# Tuning a nanobody against a MIP18 family-like protein

The target is a MIP18 family-like domain-containing protein from a Rickettsiales bacterium: MIDAQLNATLDDITDHQETRLEYINHITEKLKTCYDPEISTDIYTLGLIYDVKVTEARHVFVLQTLTSAFCPAVDDIVNGVKMAVESIPGLKCTVRVTMTPMWTRDMIDPEIRELMGL

The starting binder is a nanobody, numbered sequentially rather than by an antibody scheme: QVQLQESGGGLVQAGESLRLSCAASGGTSSLQAYGWFRQAPGKEREFVASITWSGTVIYAMDFVKGRFTISRDNSKNTLYLQMNSLKPEDTAVYYCAAARLRAIRRIGRALTYWGQGTQVTVSS

Computed backbone of the complex, before any changes:
Amino acid sequence: MIDAQLNATLDDITDHQETRLEYINHITEKLKTCYDPEISTDIYTLGLIYDVKVTEARHVFVLQTLTSAFCPAVDDIVNGVKMAVESIPGLKCTVRVTMTPMWTRDMIDPEIRELMGL
Amino acid sequence: QVQLQESGGGLVQAGESLRLSCAASGGTSSLQAYGWFRQAPGKEREFVASITWSGTVIYAMDFVKGRFTISRDNSKNTLYLQMNSLKPEDTAVYYCAAARLRAIRRIGRALTYWGQGTQVTVSS
Repeated sequence: MIDAQLNATLDDITDHQETRLEYINHITEKLKTCYDPEISTDIYTLGLIYDVKVTEARHVFVLQTLTSAFCPAVDDIVNGVKMAVESIPGLKCTVRVTMTPMWTRDMIDPEIRELMGL
Repeated sequence: QVQLQESGGGLVQAGESLRLSCAASGGTSSLQAYGWFRQAPGKEREFVASITWSGTVIYAMDFVKGRFTISRDNSKNTLYLQMNSLKPEDTAVYYCAAARLRAIRRIGRALTYWGQGTQVTVSS
């Protein structure tokens, strides 16, 4: 009886501990699979993801930017982000695009920027 | 083959409104983004606003936010720019643009089509 009650409590704790930290780690890895079609580097490493929030209702809000304001790939990039996040079971994703602040190459890790010739 | 034709420009007084139109024809089914740019005398062409095929809208900051609205009528293949509260500094040639992605040697590159431009002149 005590062991069964303890196991139920531990299961509840484990479910809650699979929450924000695990989701953020998984979301980050999924975002690293999303690529800019003109720059052969993922959009997370490029610094194009400004914010990620996960609500208690398991809704993910991704705030992202673009390397330029007029880009024919916007729909593909935004949908790719949405699909990548939603591949994690139980998550729904809304992606918002902002040009504020404007993205600059300084948002890329300096060593990676050098290797890319940027 | 894609052709873009602007209309609706003209001379107006400060504080008035104008609505620019851009009719698209000729192989438009592959277009993925539509936009407005403007070029004032002696200045570089600058981005005003864009809208994607799915309806994602992006505005240039500071000077156009809250005064300009981009929209698109899919049934007529027509792009619009509603310009309210016009100021003399909005005086420019306004260009319609559309773009699609094309792959060249496995790299995605923008192929951009431009209209001829329509003059907007705002007097004080």

The site centers on a target loop carrying Ala69, Phe70, Cys71 and Pro72. Binder residues Ala33, Phe37, Phe47, Ser50, Ala97 and Ala99 gather around the Phe70 ring. The binder's CDR2 loop hydrogen-bonds to target Asp75 in the adjoining helix, while CDR3 reaches target Pro37 and Glu38.

All structures and outcomes here come from computation, not measurement. Each mutant is built on and compared with the best design so far, called the template.

## Ala33Tyr + Ser50Pro

The predicted effect of Ala33Tyr + Ser50Pro is a large loss of binding. Both original residues touch target Phe70, and Ser50 hydrogen-bonds to the target's Ala69 backbone. The mutant cannot be placed reliably. Tyrosine may crowd the ring, while proline cannot donate that bond and may distort its strand.

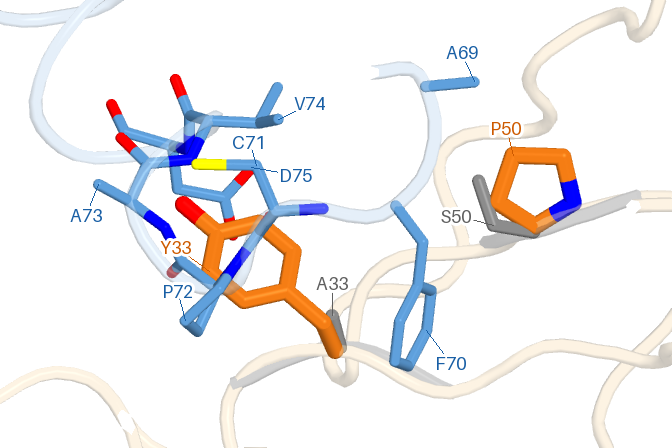
Ala33Tyr + Ser50Pro laid onto the template's pose near target Ala69 and Phe70, with old side chains gray, new ones orange and target residues blue. These views use one predicted model apiece and draw its polar contacts as dashes; only those that persist from model to model count as bonds in the text.

## Gln32Val + Gly108Leu

Next to the template, Gln32Val + Gly108Leu is predicted to bind far worse. In the template, Gln32 rests on target Pro72, and Gly108 shares a backbone hydrogen bond with target Pro37. No convincing complex emerges, so either hydrophobic replacement could be responsible.

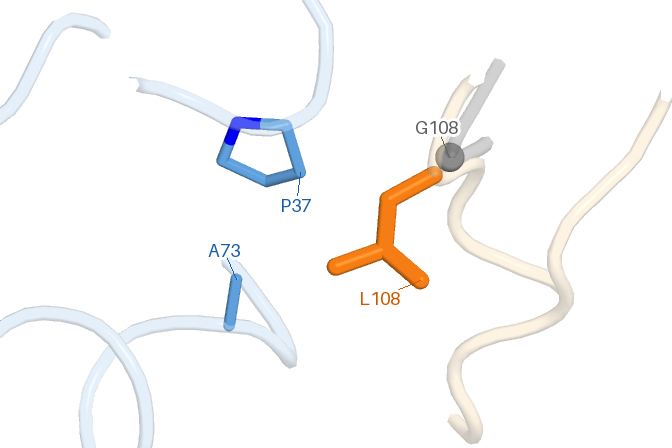
Gly108Leu laid onto the template's pose, near target Pro37 and Ala73.

## Ala33Ile + Trp53Arg

With Ala33Ile + Trp53Arg, affinity is expected to rise. Where alanine reaches only target Phe70, isoleucine also meets Cys71 and Pro72, and binder Ile58 picks up target Ala69. Position 53 just grazes target Asp75 either way. Fuller hydrophobic packing is a plausible cause, though arginine's positive charge near the aspartate may also help. Both substitutions enter the template.

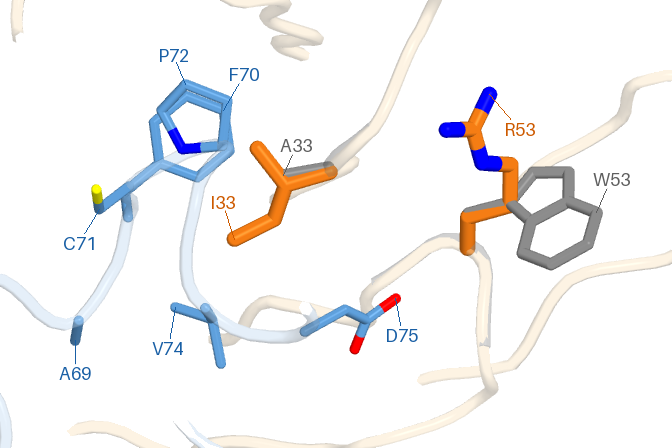
Ala33Ile + Trp53Arg near target Phe70, Cys71, Pro72 and Asp75, with the old binder laid onto the new pose.

## Gln32Ile + Arg53Asp

Should Gln32Ile + Arg53Asp be adopted, the predicted hold on the target is far weaker. The mutant has no dependable pose. Aspartate may repel target Asp75, which Arg53 brushes, and branched isoleucine may fit against target Pro72 less well than flexible, polar glutamine.

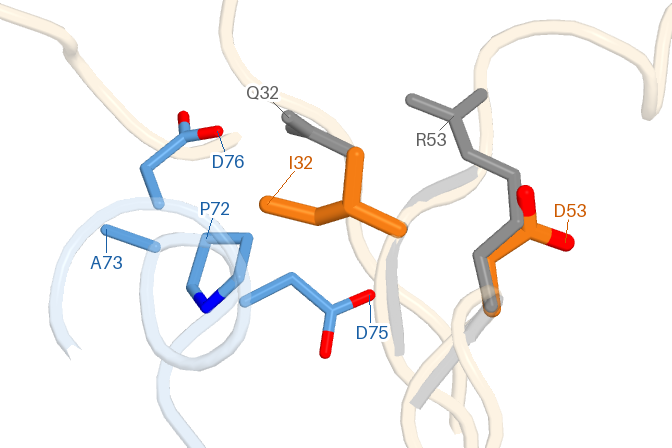
Gln32Ile + Arg53Asp laid onto the template's pose, near target Pro72 and Asp75.

## Ile33Tyr + Tyr59Arg

For Ile33Tyr + Tyr59Arg, the computed change in binding is a steep decrease. Ile33 lies against target Phe70, Cys71 and Pro72, whereas Tyr59 has no consistent partner. The mutant's placement is uncertain, but a second poor result with Tyr33 suggests that its ring is too bulky here. Arg59 may contribute too.

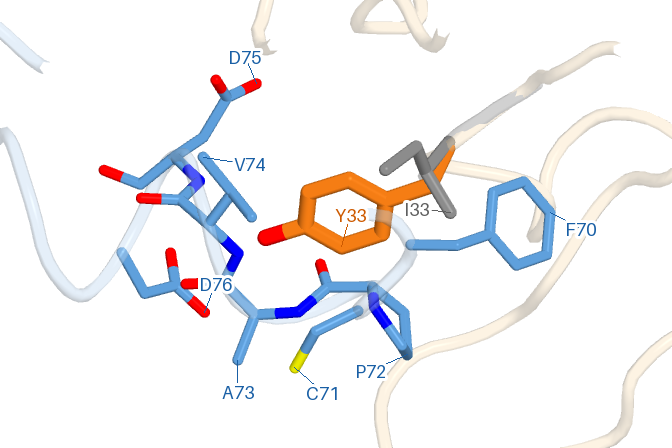
Ile33Tyr laid onto the template's pose, beside target Phe70, Cys71 and Pro72.

## Tyr34Thr + Thr52Ser

Compared with the template, Tyr34Thr + Thr52Ser binds better in the prediction. Serine keeps threonine's hydroxyl and its hydrogen bond to target Asp75, but gives up packing against Val74 and Asp75. Position 34 stays marginal to target Phe70. Binder Phe47 and Ile58 also lose contact with target Phe70 and Ala69, respectively, so the contacts do not explain the gain. Both substitutions carry forward.

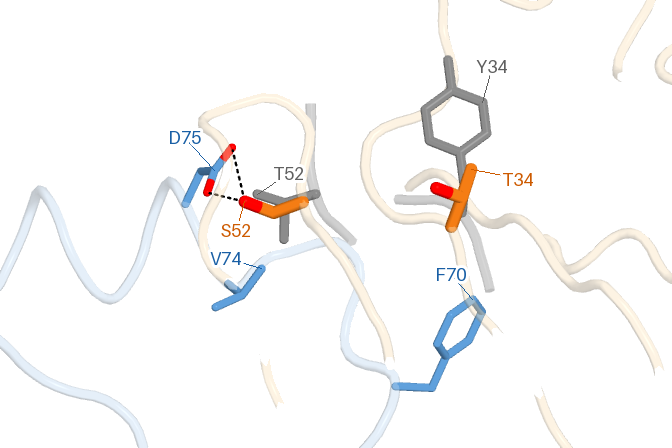
Tyr34Thr + Thr52Ser with target Phe70, Val74 and Asp75.

## Ser50Val + Gly108Leu

With Ser50Val + Gly108Leu, affinity is expected to fall. Valine touches target Phe70 as serine does, while leucine finds no lasting partner where glycine skims target Pro37 and Glu38. The pair adds hydrophobic bulk without new contacts, and losing serine's hydroxyl beside the target backbone may be a cost.

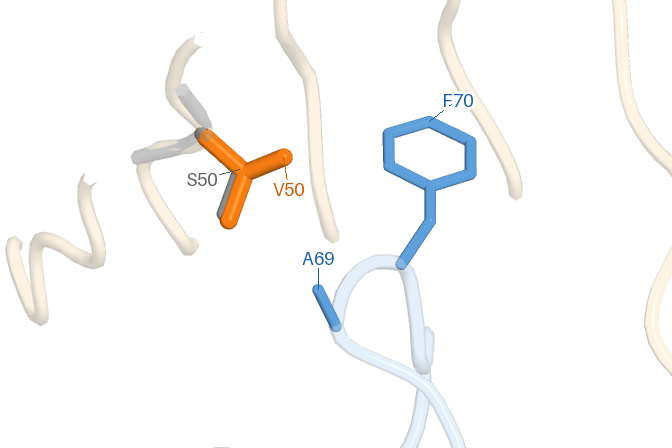
Ser50Val beside target Ala69 and Phe70.

## Thr34Tyr + Arg53Trp

If Thr34Tyr + Arg53Trp restores these two starting residues, the modelled grip weakens. Position 34 still only grazes target Phe70. Position 53 goes from brushing target Asp75 to bonding with it through the binder backbone, and binder Phe47 and Ile58 regain their lost contacts. A longer contact list evidently need not mean a better design. The result supports keeping Thr34, Arg53 or both.

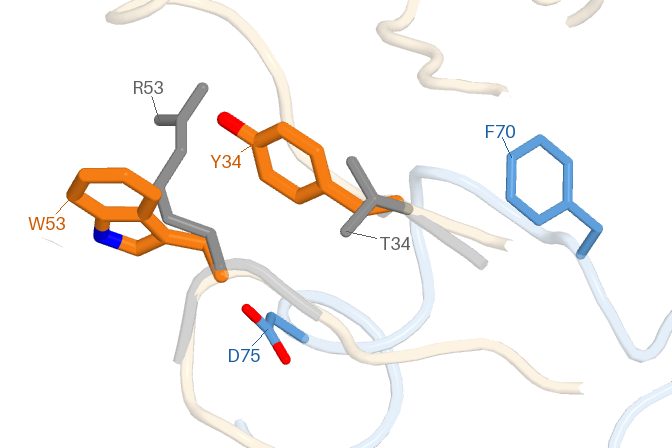
Thr34Tyr + Arg53Trp with target Phe70 and Asp75.

## Ala97Arg + Ala99Val

The predicted result of Ala97Arg + Ala99Val is a sharp drop in binding. Both alanines sit against target Phe70, and Ala99 also meets Pro72. Their methyl groups probably leave room for the ring that valine or a long, charged arginine would take away, though there is no trustworthy pose to confirm it.

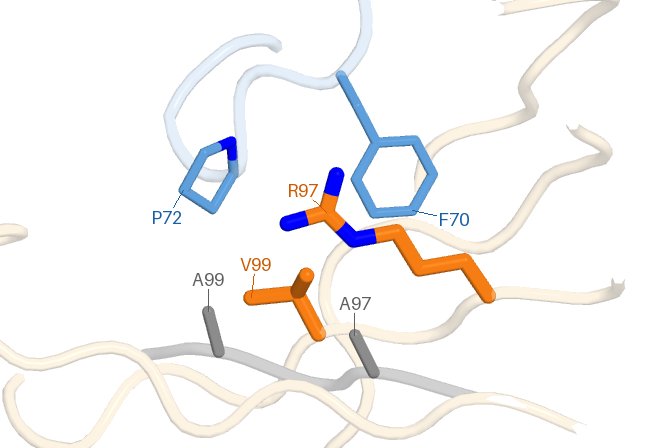
Ala97Arg + Ala99Val beside target Phe70 and Pro72.

## Gly35Asp + Ala99Gly

Against the template, Gly35Asp + Ala99Gly is computed to bind much worse. Gly35 lies at the edge of target Phe70, so aspartate could bury a charge beside a hydrophobic ring. Glycine at 99 removes the methyl that touches target Phe70 and Pro72. With the complex unresolved, both remain inferences.

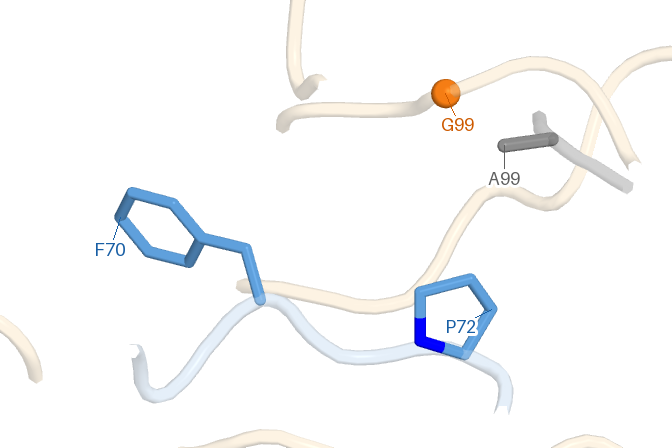
Ala99Gly beside target Phe70 and Pro72.

## Gly35Met + Ser50Gly

With Gly35Met + Ser50Gly, expected affinity falls steeply. No reliable binding mode appears. Methionine may intrude on the space for target Phe70, which Gly35 scarcely touches, while glycine at 50 removes a side chain that supports the ring.

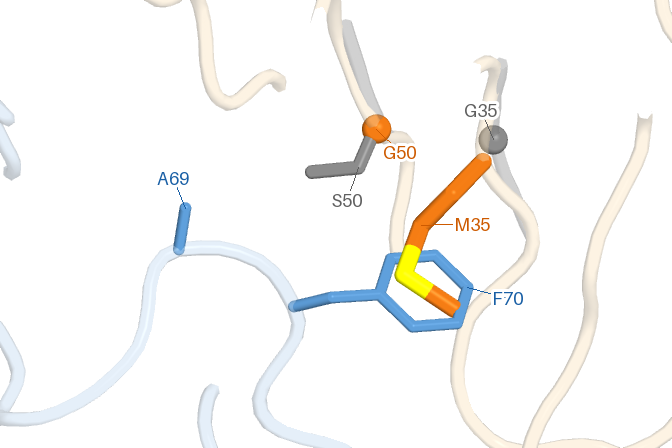
Gly35Met + Ser50Gly laid onto the template's pose, near target Ala69 and Phe70.

## Ile33Tyr + Gly35Leu

Should the binder take Ile33Tyr + Gly35Leu, it is predicted to hold the target far more weakly. Both substitutions add bulk near target Phe70, and one replaces isoleucine's fit against Cys71 and Pro72. The pose is again uncertain, but crowding would agree with the earlier mutants at both positions.

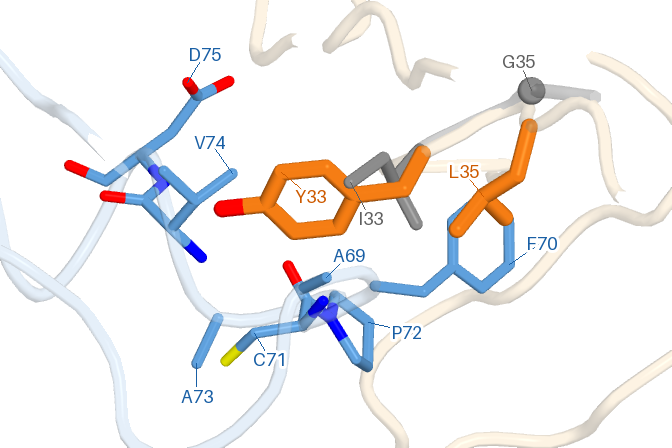
Ile33Tyr + Gly35Leu laid onto the template's pose, near target Phe70, Cys71 and Pro72.

## Val57Tyr + Gly108Ile

For Val57Tyr + Gly108Ile, the computed change in binding is an increase. Val57 has no regular partner, but tyrosine lies against target Leu66, Val74 and Val97 and hydrogen-bonds to the Ala69 backbone. A ring tipped with a hydroxyl suits this hydrophobic patch with its polar edge. Ile108 turns a glancing touch on target Pro37 into packing.

Elsewhere, binder Gln32 bonds to the target's Pro72 backbone, Phe47 regains target Phe70 and Tyr59 meets target Ala69, while Ile58 leaves target Val97. Either substitution could drive the gain, and both join the template.

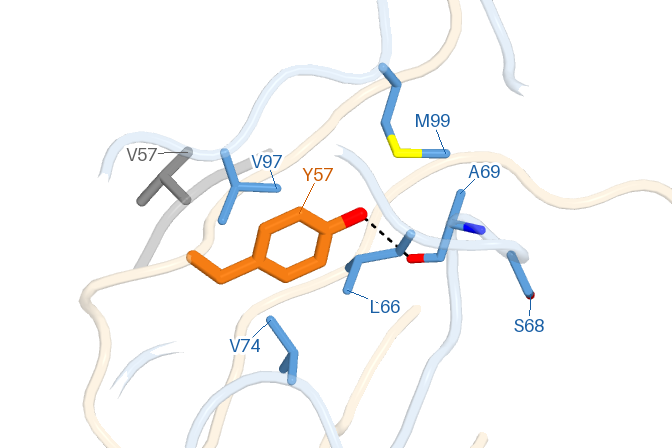
Val57Tyr among target Leu66, Ala69, Val74 and Val97.

## Gly35Pro + Ser54Asp

Next to the template, Gly35Pro + Ser54Asp is modelled as a far weaker binder. Ser54 bonds to target Asp75 through both backbone and hydroxyl, so aspartate would bring like charges together. Proline may also strain the binder strand beside target Phe70. No credible pose is available to separate these effects.

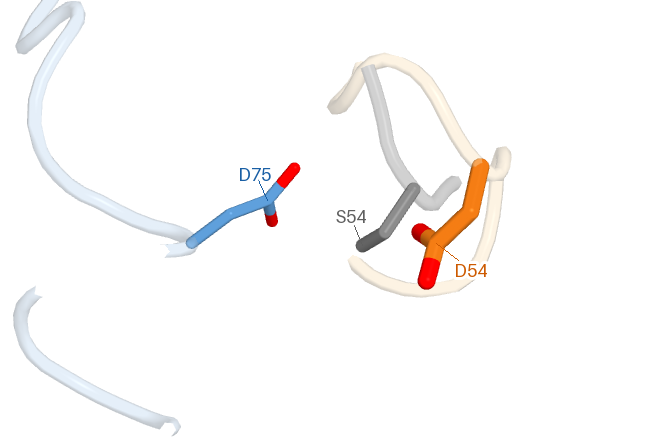
Ser54Asp laid onto the template's pose, beside target Asp75.

## Ala97Trp + Ala98Ile

With Ala97Trp + Ala98Ile, affinity is expected to plunge. Ala97 touches target Phe70 directly and Ala98 only marginally, and the mutant finds no settled placement. Like arginine before it, tryptophan probably overfills position 97, although neither is tested alone.

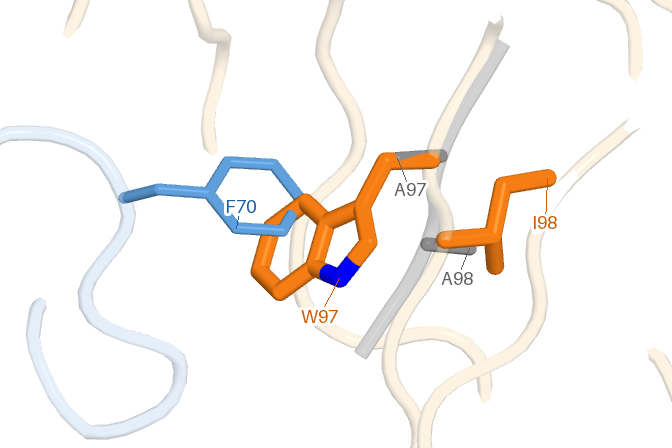
Ala97Trp + Ala98Ile laid onto the template's pose, beside target Phe70.

## Thr34Ile + Leu101Phe

Should Thr34Ile + Leu101Phe be adopted, the predicted grip is much looser. Phenylalanine keeps leucine's contacts with target Pro37, Glu38, Pro72 and Ala73, and position 34 still skims target Phe70. Binder Ala99 loses target Pro72, perhaps because the larger ring shifts CDR3, but that hardly explains so large a drop.

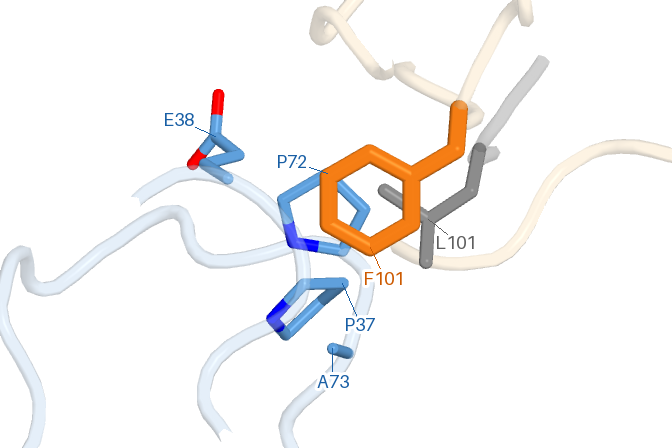
Leu101Phe among target Pro37, Glu38, Pro72 and Ala73.

## The resulting design

The best design carries Ala33Ile + Tyr34Thr + Thr52Ser + Trp53Arg + Val57Tyr + Gly108Ile. Its interface is modelled with confidence, and it is predicted to bind far better than the start.

Its sequence is: QVQLQESGGGLVQAGESLRLSCAASGGTSSLQITGWFRQAPGKEREFVASISRSGTYIYAMDFVKGRFTISRDNSKNTLYLQMNSLKPEDTAVYYCAAARLRAIRRIIRALTYWGQGTQVTVSS

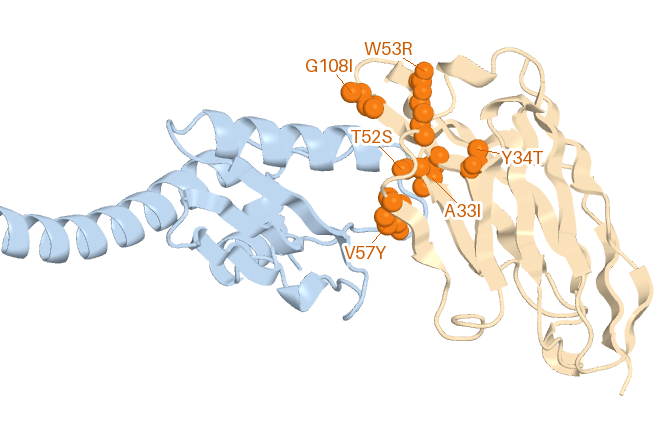
The final complex, with the target pale blue, the binder pale orange and side chains that differ from the start as orange spheres.

## What this target wants

The predictions favor a roomy, mostly hydrophobic pocket for target Phe70. Binder Ile33, Phe37 and Phe47 supply packing, while Gly35, Ser50, Ala97 and Ala99 stay small. Target Asp75 suits hydrogen-bond donors, here binder Ser52, Ser54 and the Arg53 backbone.

Around that core, the favored design puts Tyr57 on the target's Leu66, Val74 and Val97 patch, polar Gln32 at target Pro72, and aliphatic Leu101 and Ile108 against target Pro37.

Because substitutions come in pairs, rules for single positions remain inferences. Still, the predictions argue against tyrosine at binder position 33, branched hydrophobic residues at 32, replacing Gly35, Ser50 or Ala99, bulk at 97, and negative charge at 53 or 54.